# Designing a minibinder for an EthD domain-containing protein

The target is an EthD domain-containing protein from leotiomyceta.

Target sequence: MVFRVYLLAVKAPGISLEEFKDQWDHHHVNMLKEIAGDAYPQNHYHRYPTQAKGPADTKYDGIGYLEFKDKAAFLKLREITETPENKTRLEAHDKTFLDVDKIQMCIVDEGQ

Starting binder sequence: GFNVLILFEMDGEEIQLGMSKEQIKLVLPDLKSEIPSESEVEKVLEFLKKEFPGKDPKIIDVIAFPPKNQ

Modelled complex:
Amino acid sequence: MVFRVYLLAVKAPGISLEEFKDQWDHHHVNMLKEIAGDAYPQNHYHRYPTQAKGPADTKYDGIGYLEFKDKAAFLKLREITETPENKTRLEAHDKTFLDVDKIQMCIVDEGQ
Amino acid sequence: GFNVLILFEMDGEEIQLGMSKEQIKLVLPDLKSEIPSESEVEKVLEFLKKEFPGKDPKIIDVIAFPPKNQ
């Protein structure tokens, strides 16, 4: 059974949507591939809805999707990204294009 | 309860619609997990058709997640 993670993201103040997409699609993806190696998700993409409806605190600039063959594969990636060096590198880059206080992670686990 | 983010396509646009747990209860009163059933996705589609009459919304994804303080 596949293990799915969604990241609901808001862009950093003062950057364009074009810069937000470029940072997430290219620079962040390349960094994650470099860090993760074989732990990289088997399916990974971003969506950038052009319209957002509903309450203001439910509106996101981008939605990330990560898919793993199982929970253990996800935990392997998390272990790698949470080492002090990798965490520092990822967090420093994230701050340049994400509003890090507004990110929502959604883990889809049928056994909740 | 669950907050829900509905991703759908309509008129060549990709649209997100956020619904609080109180709002989604009117559409999916029995939602029990982050994985909506096929029948629950159909109810969301019926809701979208009522909200956008004369349009042809197509569901991309329905993302359900618990509120932090529940």

All structures here are computed models, and the binding outcomes drawn from them are predictions, not measurements.

## The tail and the loop beside target Val108

Lys68, in the binder's tail, only grazes target Gln104. Is Lys68 to Gln beneficial, detrimental or neutral?

Neutral, by prediction, so the starting design remains the incumbent, the one to beat. Glutamine grazes the same residue, suggesting that the lysine's charge adds little. Elsewhere, binder Glu34 comes near the like-charged target Asp109.

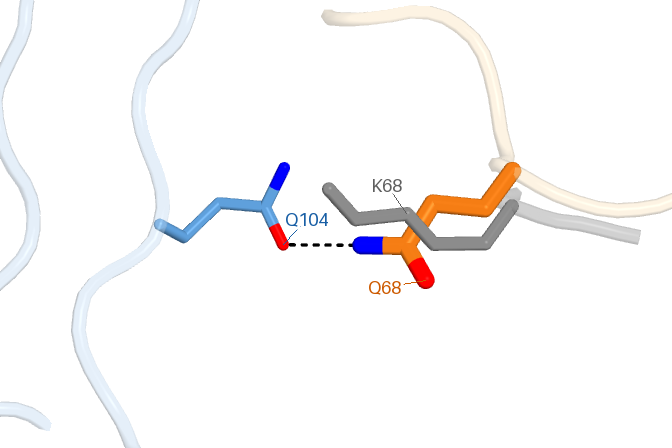
Lys68 to Gln beside target Gln104, with the old side chain gray, the new one orange and the target blue. The close-ups each come from a single predicted structure, whose polar contacts are dashed; the text follows the consensus of the predictions, so the two can differ.

Binder Ile35 sits in a loop against target Val108 and Glu110. Is Ile35 to Leu affinity-enhancing, affinity-reducing or affinity-neutral?

It is predicted to enhance affinity, and Leu35 is carried forward. Leucine keeps both partners, while binder Gln23 now meets target Pro55 and binder Lys68 hydrogen-bonds to the backbone of target Asp101. Moving the side chain's branch outward may let the loop settle more comfortably.

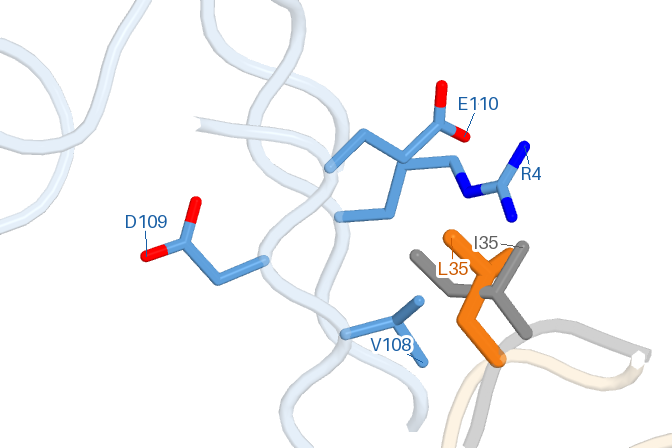
Ile35 to Leu, with target Arg4, Val108, Asp109 and Glu110.

## The pairing strand

Leu17, on the binder's second strand, rests against target Lys53. Does Leu17 to Tyr improve binding?

Yes, the model predicts an improvement, and this design becomes the incumbent. Tyrosine covers target Lys53, Gly54 and Pro55. Binder Gly18 gains a backbone hydrogen bond with target Ala56, and binder Ser20 reaches Pro55, though some packing is lost elsewhere. The broad ring probably suits this glycine-proline stretch and helps extend the backbone pairing.

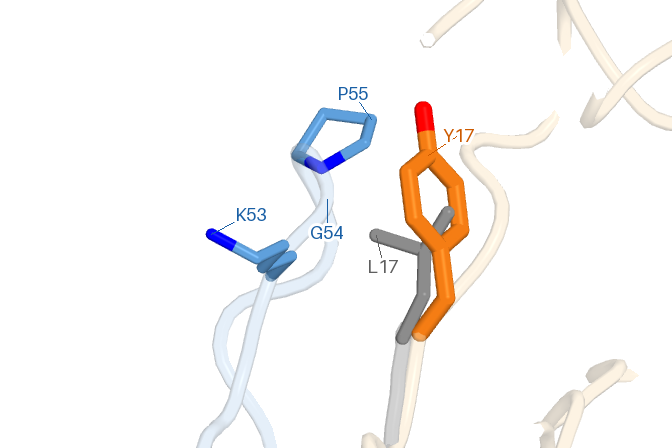
Leu17 to Tyr, with target Lys53, Gly54 and Pro55.

On the same strand, binder Ile15 lies against target Gln51 and Lys53. Which label fits Ile15 to Lys: beneficial, detrimental or neutral?

The prediction is neutral, and Ile15 stays. Lysine only brushes target Pro49, Thr50 and Ala52. Binder Glu13 and Glu14 lose hydrogen bonds to Thr50, while binder Gln16 gains bonds to the target backbone nearby, so the gains may offset the losses.

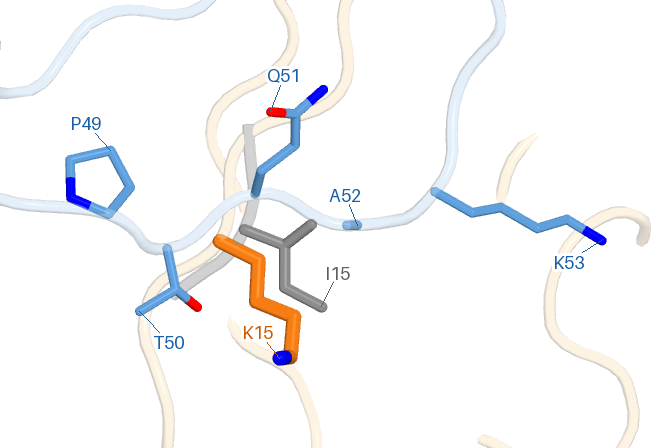
Ile15 to Lys, with the target stretch from Pro49 to Lys53.

## The periphery and the third strand

Binder Pro36, in a loop, and Glu38, in the second helix, have no lasting contact with the target. Do Pro36 to Val and Glu38 to Lys together enhance affinity, reduce it or leave it alone?

They enhance predicted affinity, and both join the incumbent. Neither new residue engages the target steadily, so contacts do not explain the gain. Loop geometry or overall charge could matter, but neither swap can be credited alone.

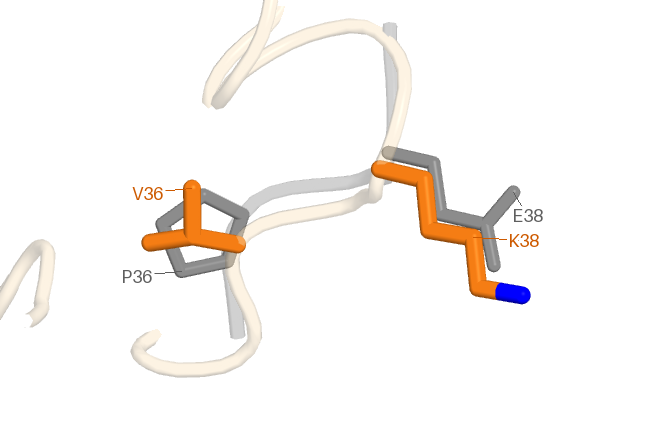
Pro36 to Val and Glu38 to Lys, with no target residue near enough to draw.

Phe65, on the binder's third strand, nestles against target Leu8, Gln104 and Cys106. Is Phe65 to Tyr an improvement?

No, modelled binding is about the same, and Phe65 stays. The ring keeps its partners and adds a hydrogen bond to target Tyr60, which may only repay the cost of taking a hydroxyl out of water.

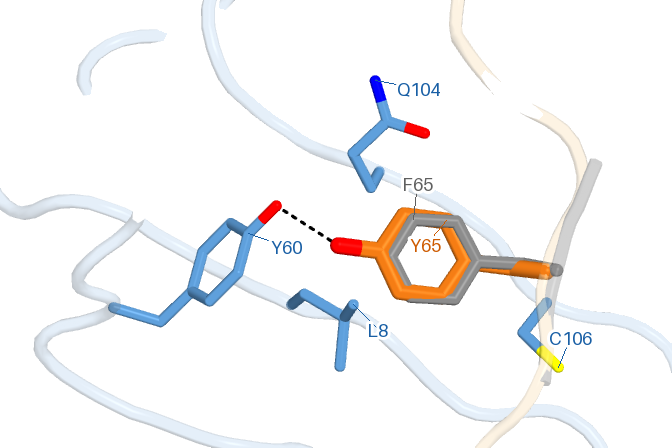
Phe65 to Tyr, with target Leu8, Tyr60, Gln104 and Cys106.

Met19, in a binder loop, skims target Pro55 and Ala56. Is Met19 to Ser beneficial, detrimental or neutral?

It is computed to be neutral, and the incumbent stands. Serine skims the same residues, so the long nonpolar side chain apparently contributes little.

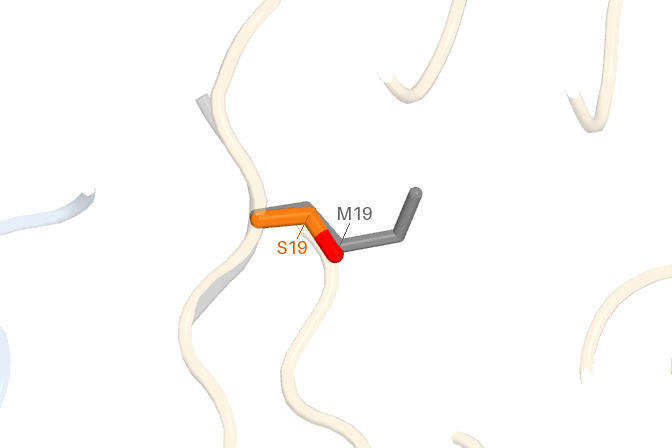
Met19 to Ser, with no target residue near enough to draw.

Binder Phe65 to Val removes the ring that meets target Leu8, Gln104 and Cys106. Is this affinity-enhancing, affinity-reducing or affinity-neutral?

Affinity-neutral in the model, and the swap is not kept. Valine scarcely reaches those residues, while binder Glu34 picks up contact with target Cys106. The ring seems less important than its contacts suggest.

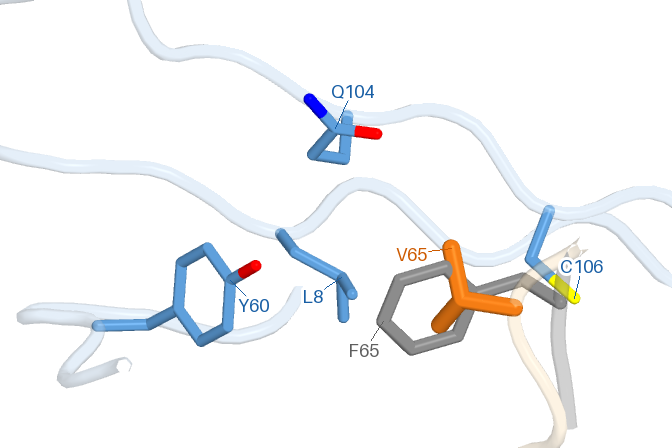
Phe65 to Val, with target Leu8, Tyr60, Gln104 and Cys106.

## Across the second and third strands

Binder Ile15 contacts target Gln51 and Lys53, whereas the binder's terminal Gln70 has no steady partner. Does Ile15 to Leu with Gln70 to Lys improve binding?

No, a regression is predicted, and both are dropped. Leucine keeps the same partners and Lys70 stays unengaged. However, binder Glu13 shifts its hydrogen bond from target Thr50 to Gln51, and binder Glu14 loses packing against target Arg47. Leucine's weaker preference for strands may unsettle this edge, though the design does not separate the swaps.

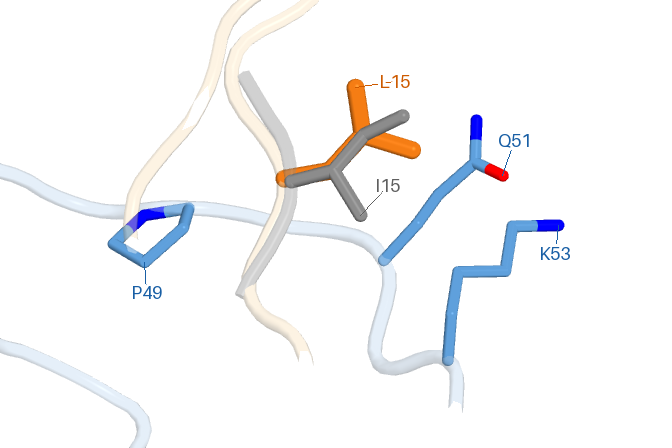
Ile15 to Leu, with target Pro49, Gln51 and Lys53.

Binder Phe65 to Gln puts a polar amide where the ring touches target Leu8, Gln104 and Cys106. Is that beneficial, detrimental or neutral?

Neutral, according to the prediction, so the incumbent holds. Glutamine retains only Cys106. Binder Lys68 gains a hydrogen bond to target Gln104, and binder Leu35 loses touch with target Glu110. Position 65 appears to tolerate changes in polarity as well as size.

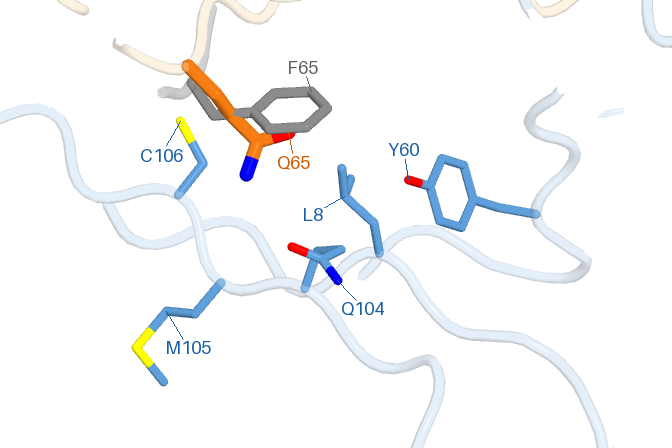
Phe65 to Gln, with target Leu8, Tyr60 and Gln104 through Cys106.

Binder Glu14 leans on target Arg47 and Pro49, forms a salt bridge with Arg47, and pairs its backbone with target Thr50 and Gln51. Does Glu14 to Gln, combined with Phe65 to Tyr beside target Leu8, Gln104 and Cys106, enhance, reduce or preserve affinity?

Predicted affinity is roughly preserved, and neither swap is adopted. Gln14 loses the salt bridge but keeps the rest, while Tyr65 again bonds to target Tyr60. The changes could cancel, or each could matter little.

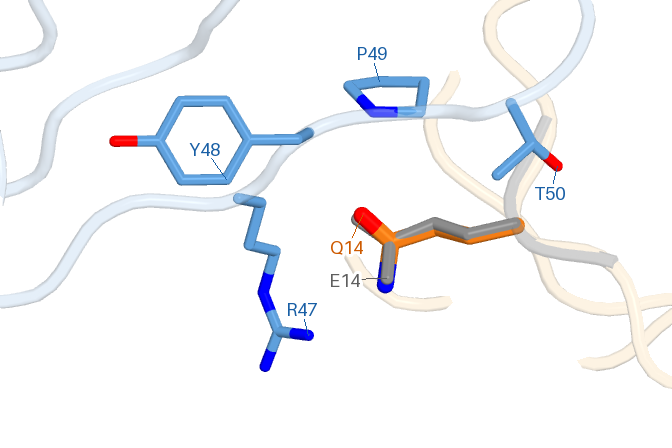
Glu14 to Gln, with target Arg47, Tyr48, Pro49 and Thr50.

Binder Gln16 fits among target Pro49, Ala52, Lys59 and Tyr60, bonding to the backbones of target Gln51, Lys53 and Tyr60. Binder Ile63, on the third strand, presses against target Tyr6 and Cys106. Does Gln16 to Lys with Ile63 to Asn represent an improvement?

No, predicted binding is far worse, and the incumbent stays. Lysine keeps the hydrogen bonds and adds one to the backbone of target Thr58, but trades packing on Lys59 and Tyr60 for Thr58. Asparagine touches Tyr6 and loses Cys106. A charge in a close-fitting site and an amide on a nonpolar patch could both be costly, and their shares are unknown.

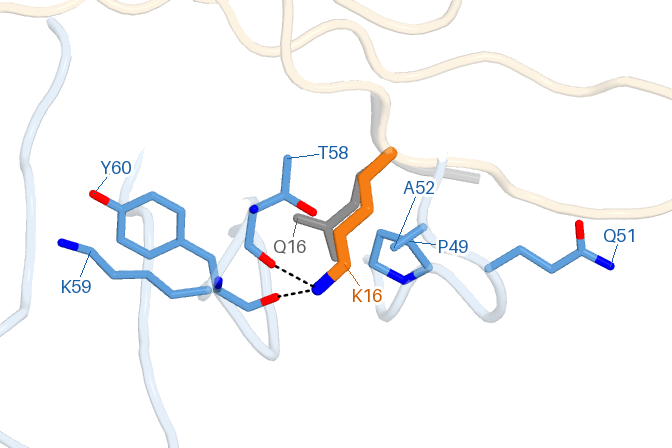
Gln16 to Lys, with target Pro49, Gln51, Ala52 and Thr58 through Tyr60.

Taken alone, binder Glu14 to Gln removes the charge that pairs with target Arg47. Is it beneficial, detrimental or neutral?

The computed effect is neutral, and Glu14 remains. The salt bridge goes, while the packing and backbone hydrogen bonds survive. These probably matter more than the charge pair, which water can screen.

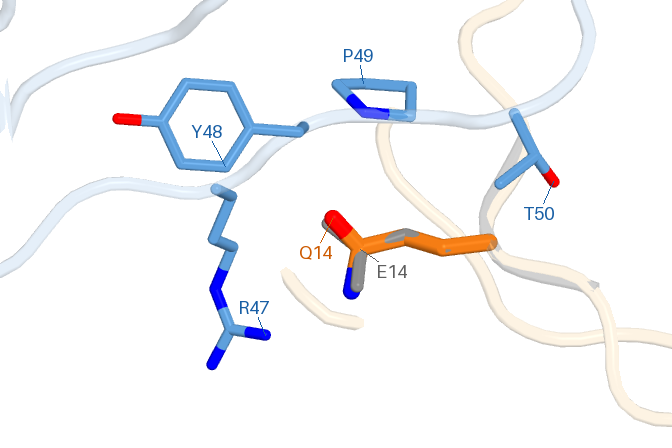
Glu14 to Gln, beside target Arg47 through Thr50.

## The helices, loops and surface around target Cys106

Ser39, in the binder's second helix, makes no persistent target contact. Is Ser39 to Lys affinity-enhancing, affinity-reducing or affinity-neutral?

It is expected to be affinity-neutral and is left out. Lysine finds no partner either. Binder Lys68 gains hydrogen bonds to the backbones of target Asp101 and Ile103, with no evident benefit.

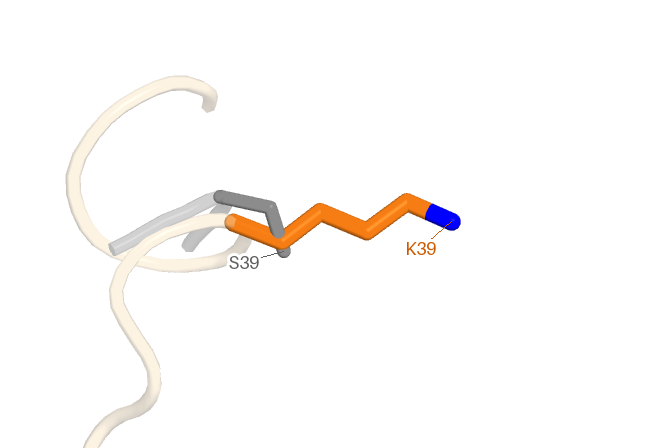
Ser39 to Lys, with no target residue near enough to draw.

Glu34, in a binder loop, lies along target Ile107 and Val108. Does Glu34 to Ile improve binding?

No, it is a predicted regression, so Glu34 stays. Isoleucine keeps only Val108. Binder Leu5, Leu35 and Ile63 also lose contact with target Leu8, Val108 and Cys106, respectively. Glutamate may support a loop shape that seats the surrounding nonpolar residues.

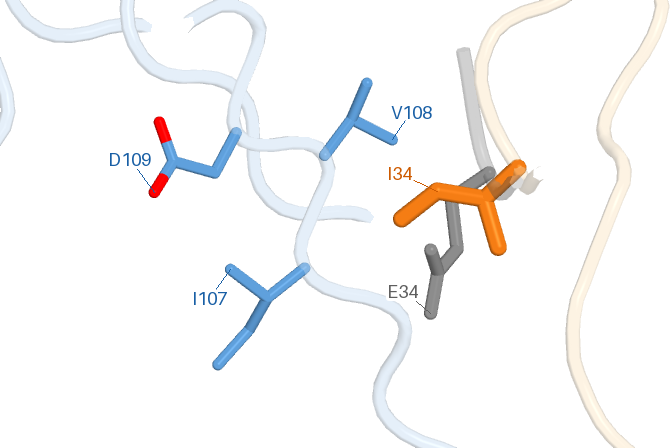
Glu34 to Ile, with target Ile107, Val108 and Asp109.

Binder Ile63 sits against target Tyr6 and Cys106. Which label suits Ile63 to Met: beneficial, detrimental or neutral?

Detrimental, in the model, and the incumbent is unchanged. Methionine keeps both partners, and binder Asp61 gains a salt bridge with target Arg4, but binder Glu14 and Leu35 slip from target Pro49 and Val108, respectively. A longer, more flexible chain may fit less well than a compact, branched one.

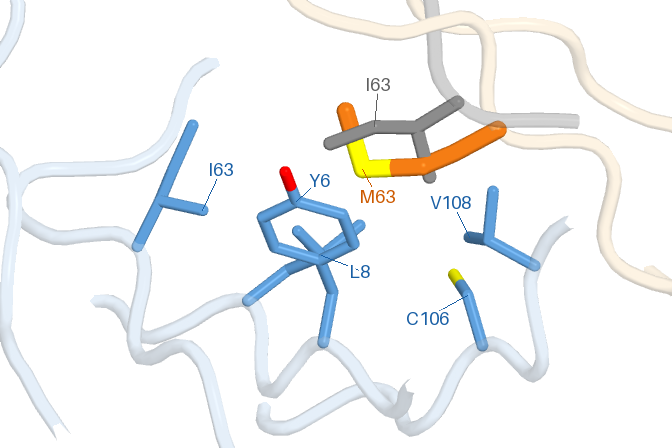
Binder Ile63 to Met, with target Tyr6, Leu8, Ile63, Cys106 and Val108.

Gln23, in the binder's first helix, touches target Pro55, and binder Glu34 touches target Ile107 and Val108. Do Gln23 to Glu and Glu34 to Lys together enhance, reduce or preserve affinity?

They reduce predicted affinity, and neither is kept. Both retain their partners, and Lys34 adds contact with target Cys106 and a hydrogen bond to the Ile107 backbone. Yet binder Leu5 and Ile63 lose target Leu8 and Cys106, as with Glu34 to Ile. That resemblance points toward position 34, although Glu23 may contribute.

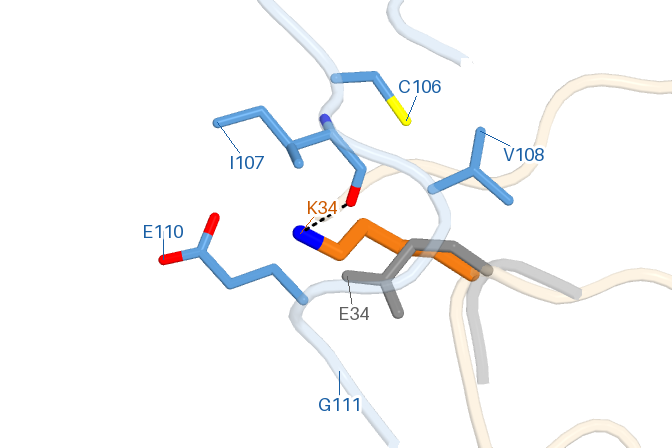
Glu34 to Lys, with target Cys106, Ile107, Val108 and Glu110.

Gln70, at the binder's tip, has no regular contact with the target. Is Gln70 to Arg an improvement?

No, predicted binding is neither clearly better nor worse, and Gln70 stays. Arginine also remains unengaged. This tolerance of positive charge hints, without proof, that Leu15 is the liability in the design pairing it with Lys70.

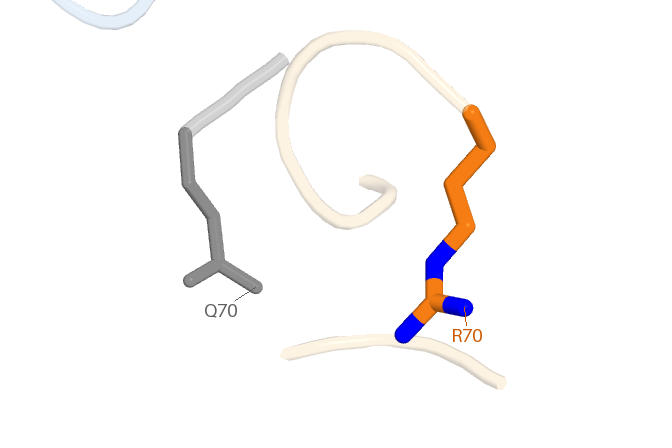
Gln70 to Arg, with the old binder laid onto the new pose and no target residue near enough to draw.

Binder Ile63 to Val shortens the side chain facing target Tyr6 and Cys106. Is it beneficial, detrimental or neutral?

Neutral by prediction, so Ile63 remains. Valine holds both contacts, and binder Lys68 gains contacts with target Ile103 and Gln104. Like isoleucine, valine is nonpolar and branches next to the backbone, a combination that methionine and asparagine lack and that this site seems to prefer.

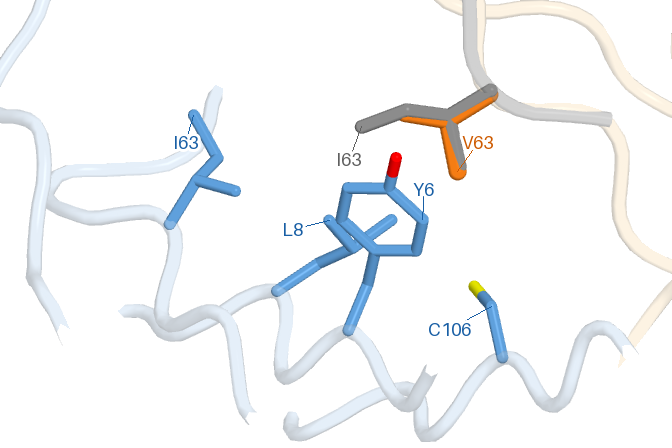
Binder Ile63 to Val, with target Tyr6, Leu8, Ile63 and Cys106.

## The whole interface

The best design carries Ile35 to Leu, Leu17 to Tyr, Pro36 to Val and Glu38 to Lys. It is predicted to bind far better than the start, and its interface is modelled with confidence.

Final binder sequence: GFNVLILFEMDGEEIQYGMSKEQIKLVLPDLKSELVSKSEVEKVLEFLKKEFPGKDPKIIDVIAFPPKNQ

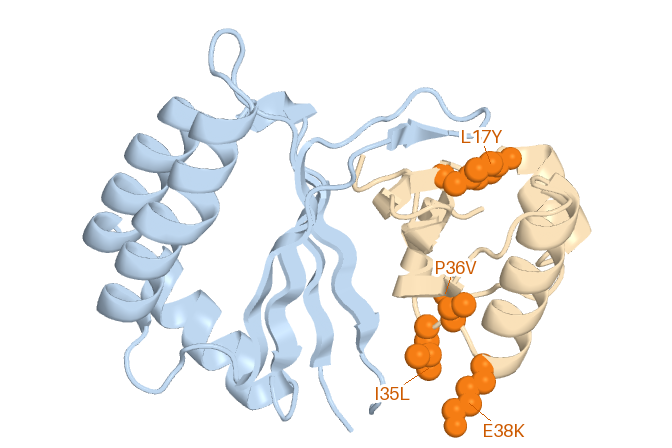
The final complex, with the target pale blue, the binder pale orange and side chains that differ from the start as orange spheres.

The predictions favor a binder whose second strand, from Glu14 to Gly18, pairs its backbone with the target between Thr50 and Ala56. Tyrosine does better than leucine at binder position 17, probably by covering target Gly54 and Pro55. Position 14 accepts glutamate or glutamine, and Ile15 and Gln16 are prudent to keep, though the evidence comes from paired swaps.

Against the target's sheet, the models favor a compact, branched, nonpolar residue at binder position 63, either isoleucine or valine, along with leucine at 35 and glutamate at 34. Val36 and Lys38 are favored as a pair. Position 65 is permissive, and the single swaps at 19, 39, 68 and 70 change little.

The predictions argue against methionine at 63 and isoleucine at 34, and against the combinations of Leu15 with Lys70, Glu23 with Lys34 and especially Lys16 with Asn63. Overall, they favor backbone pairing and well-fitted side chains over an extra salt bridge or side-chain hydrogen bond.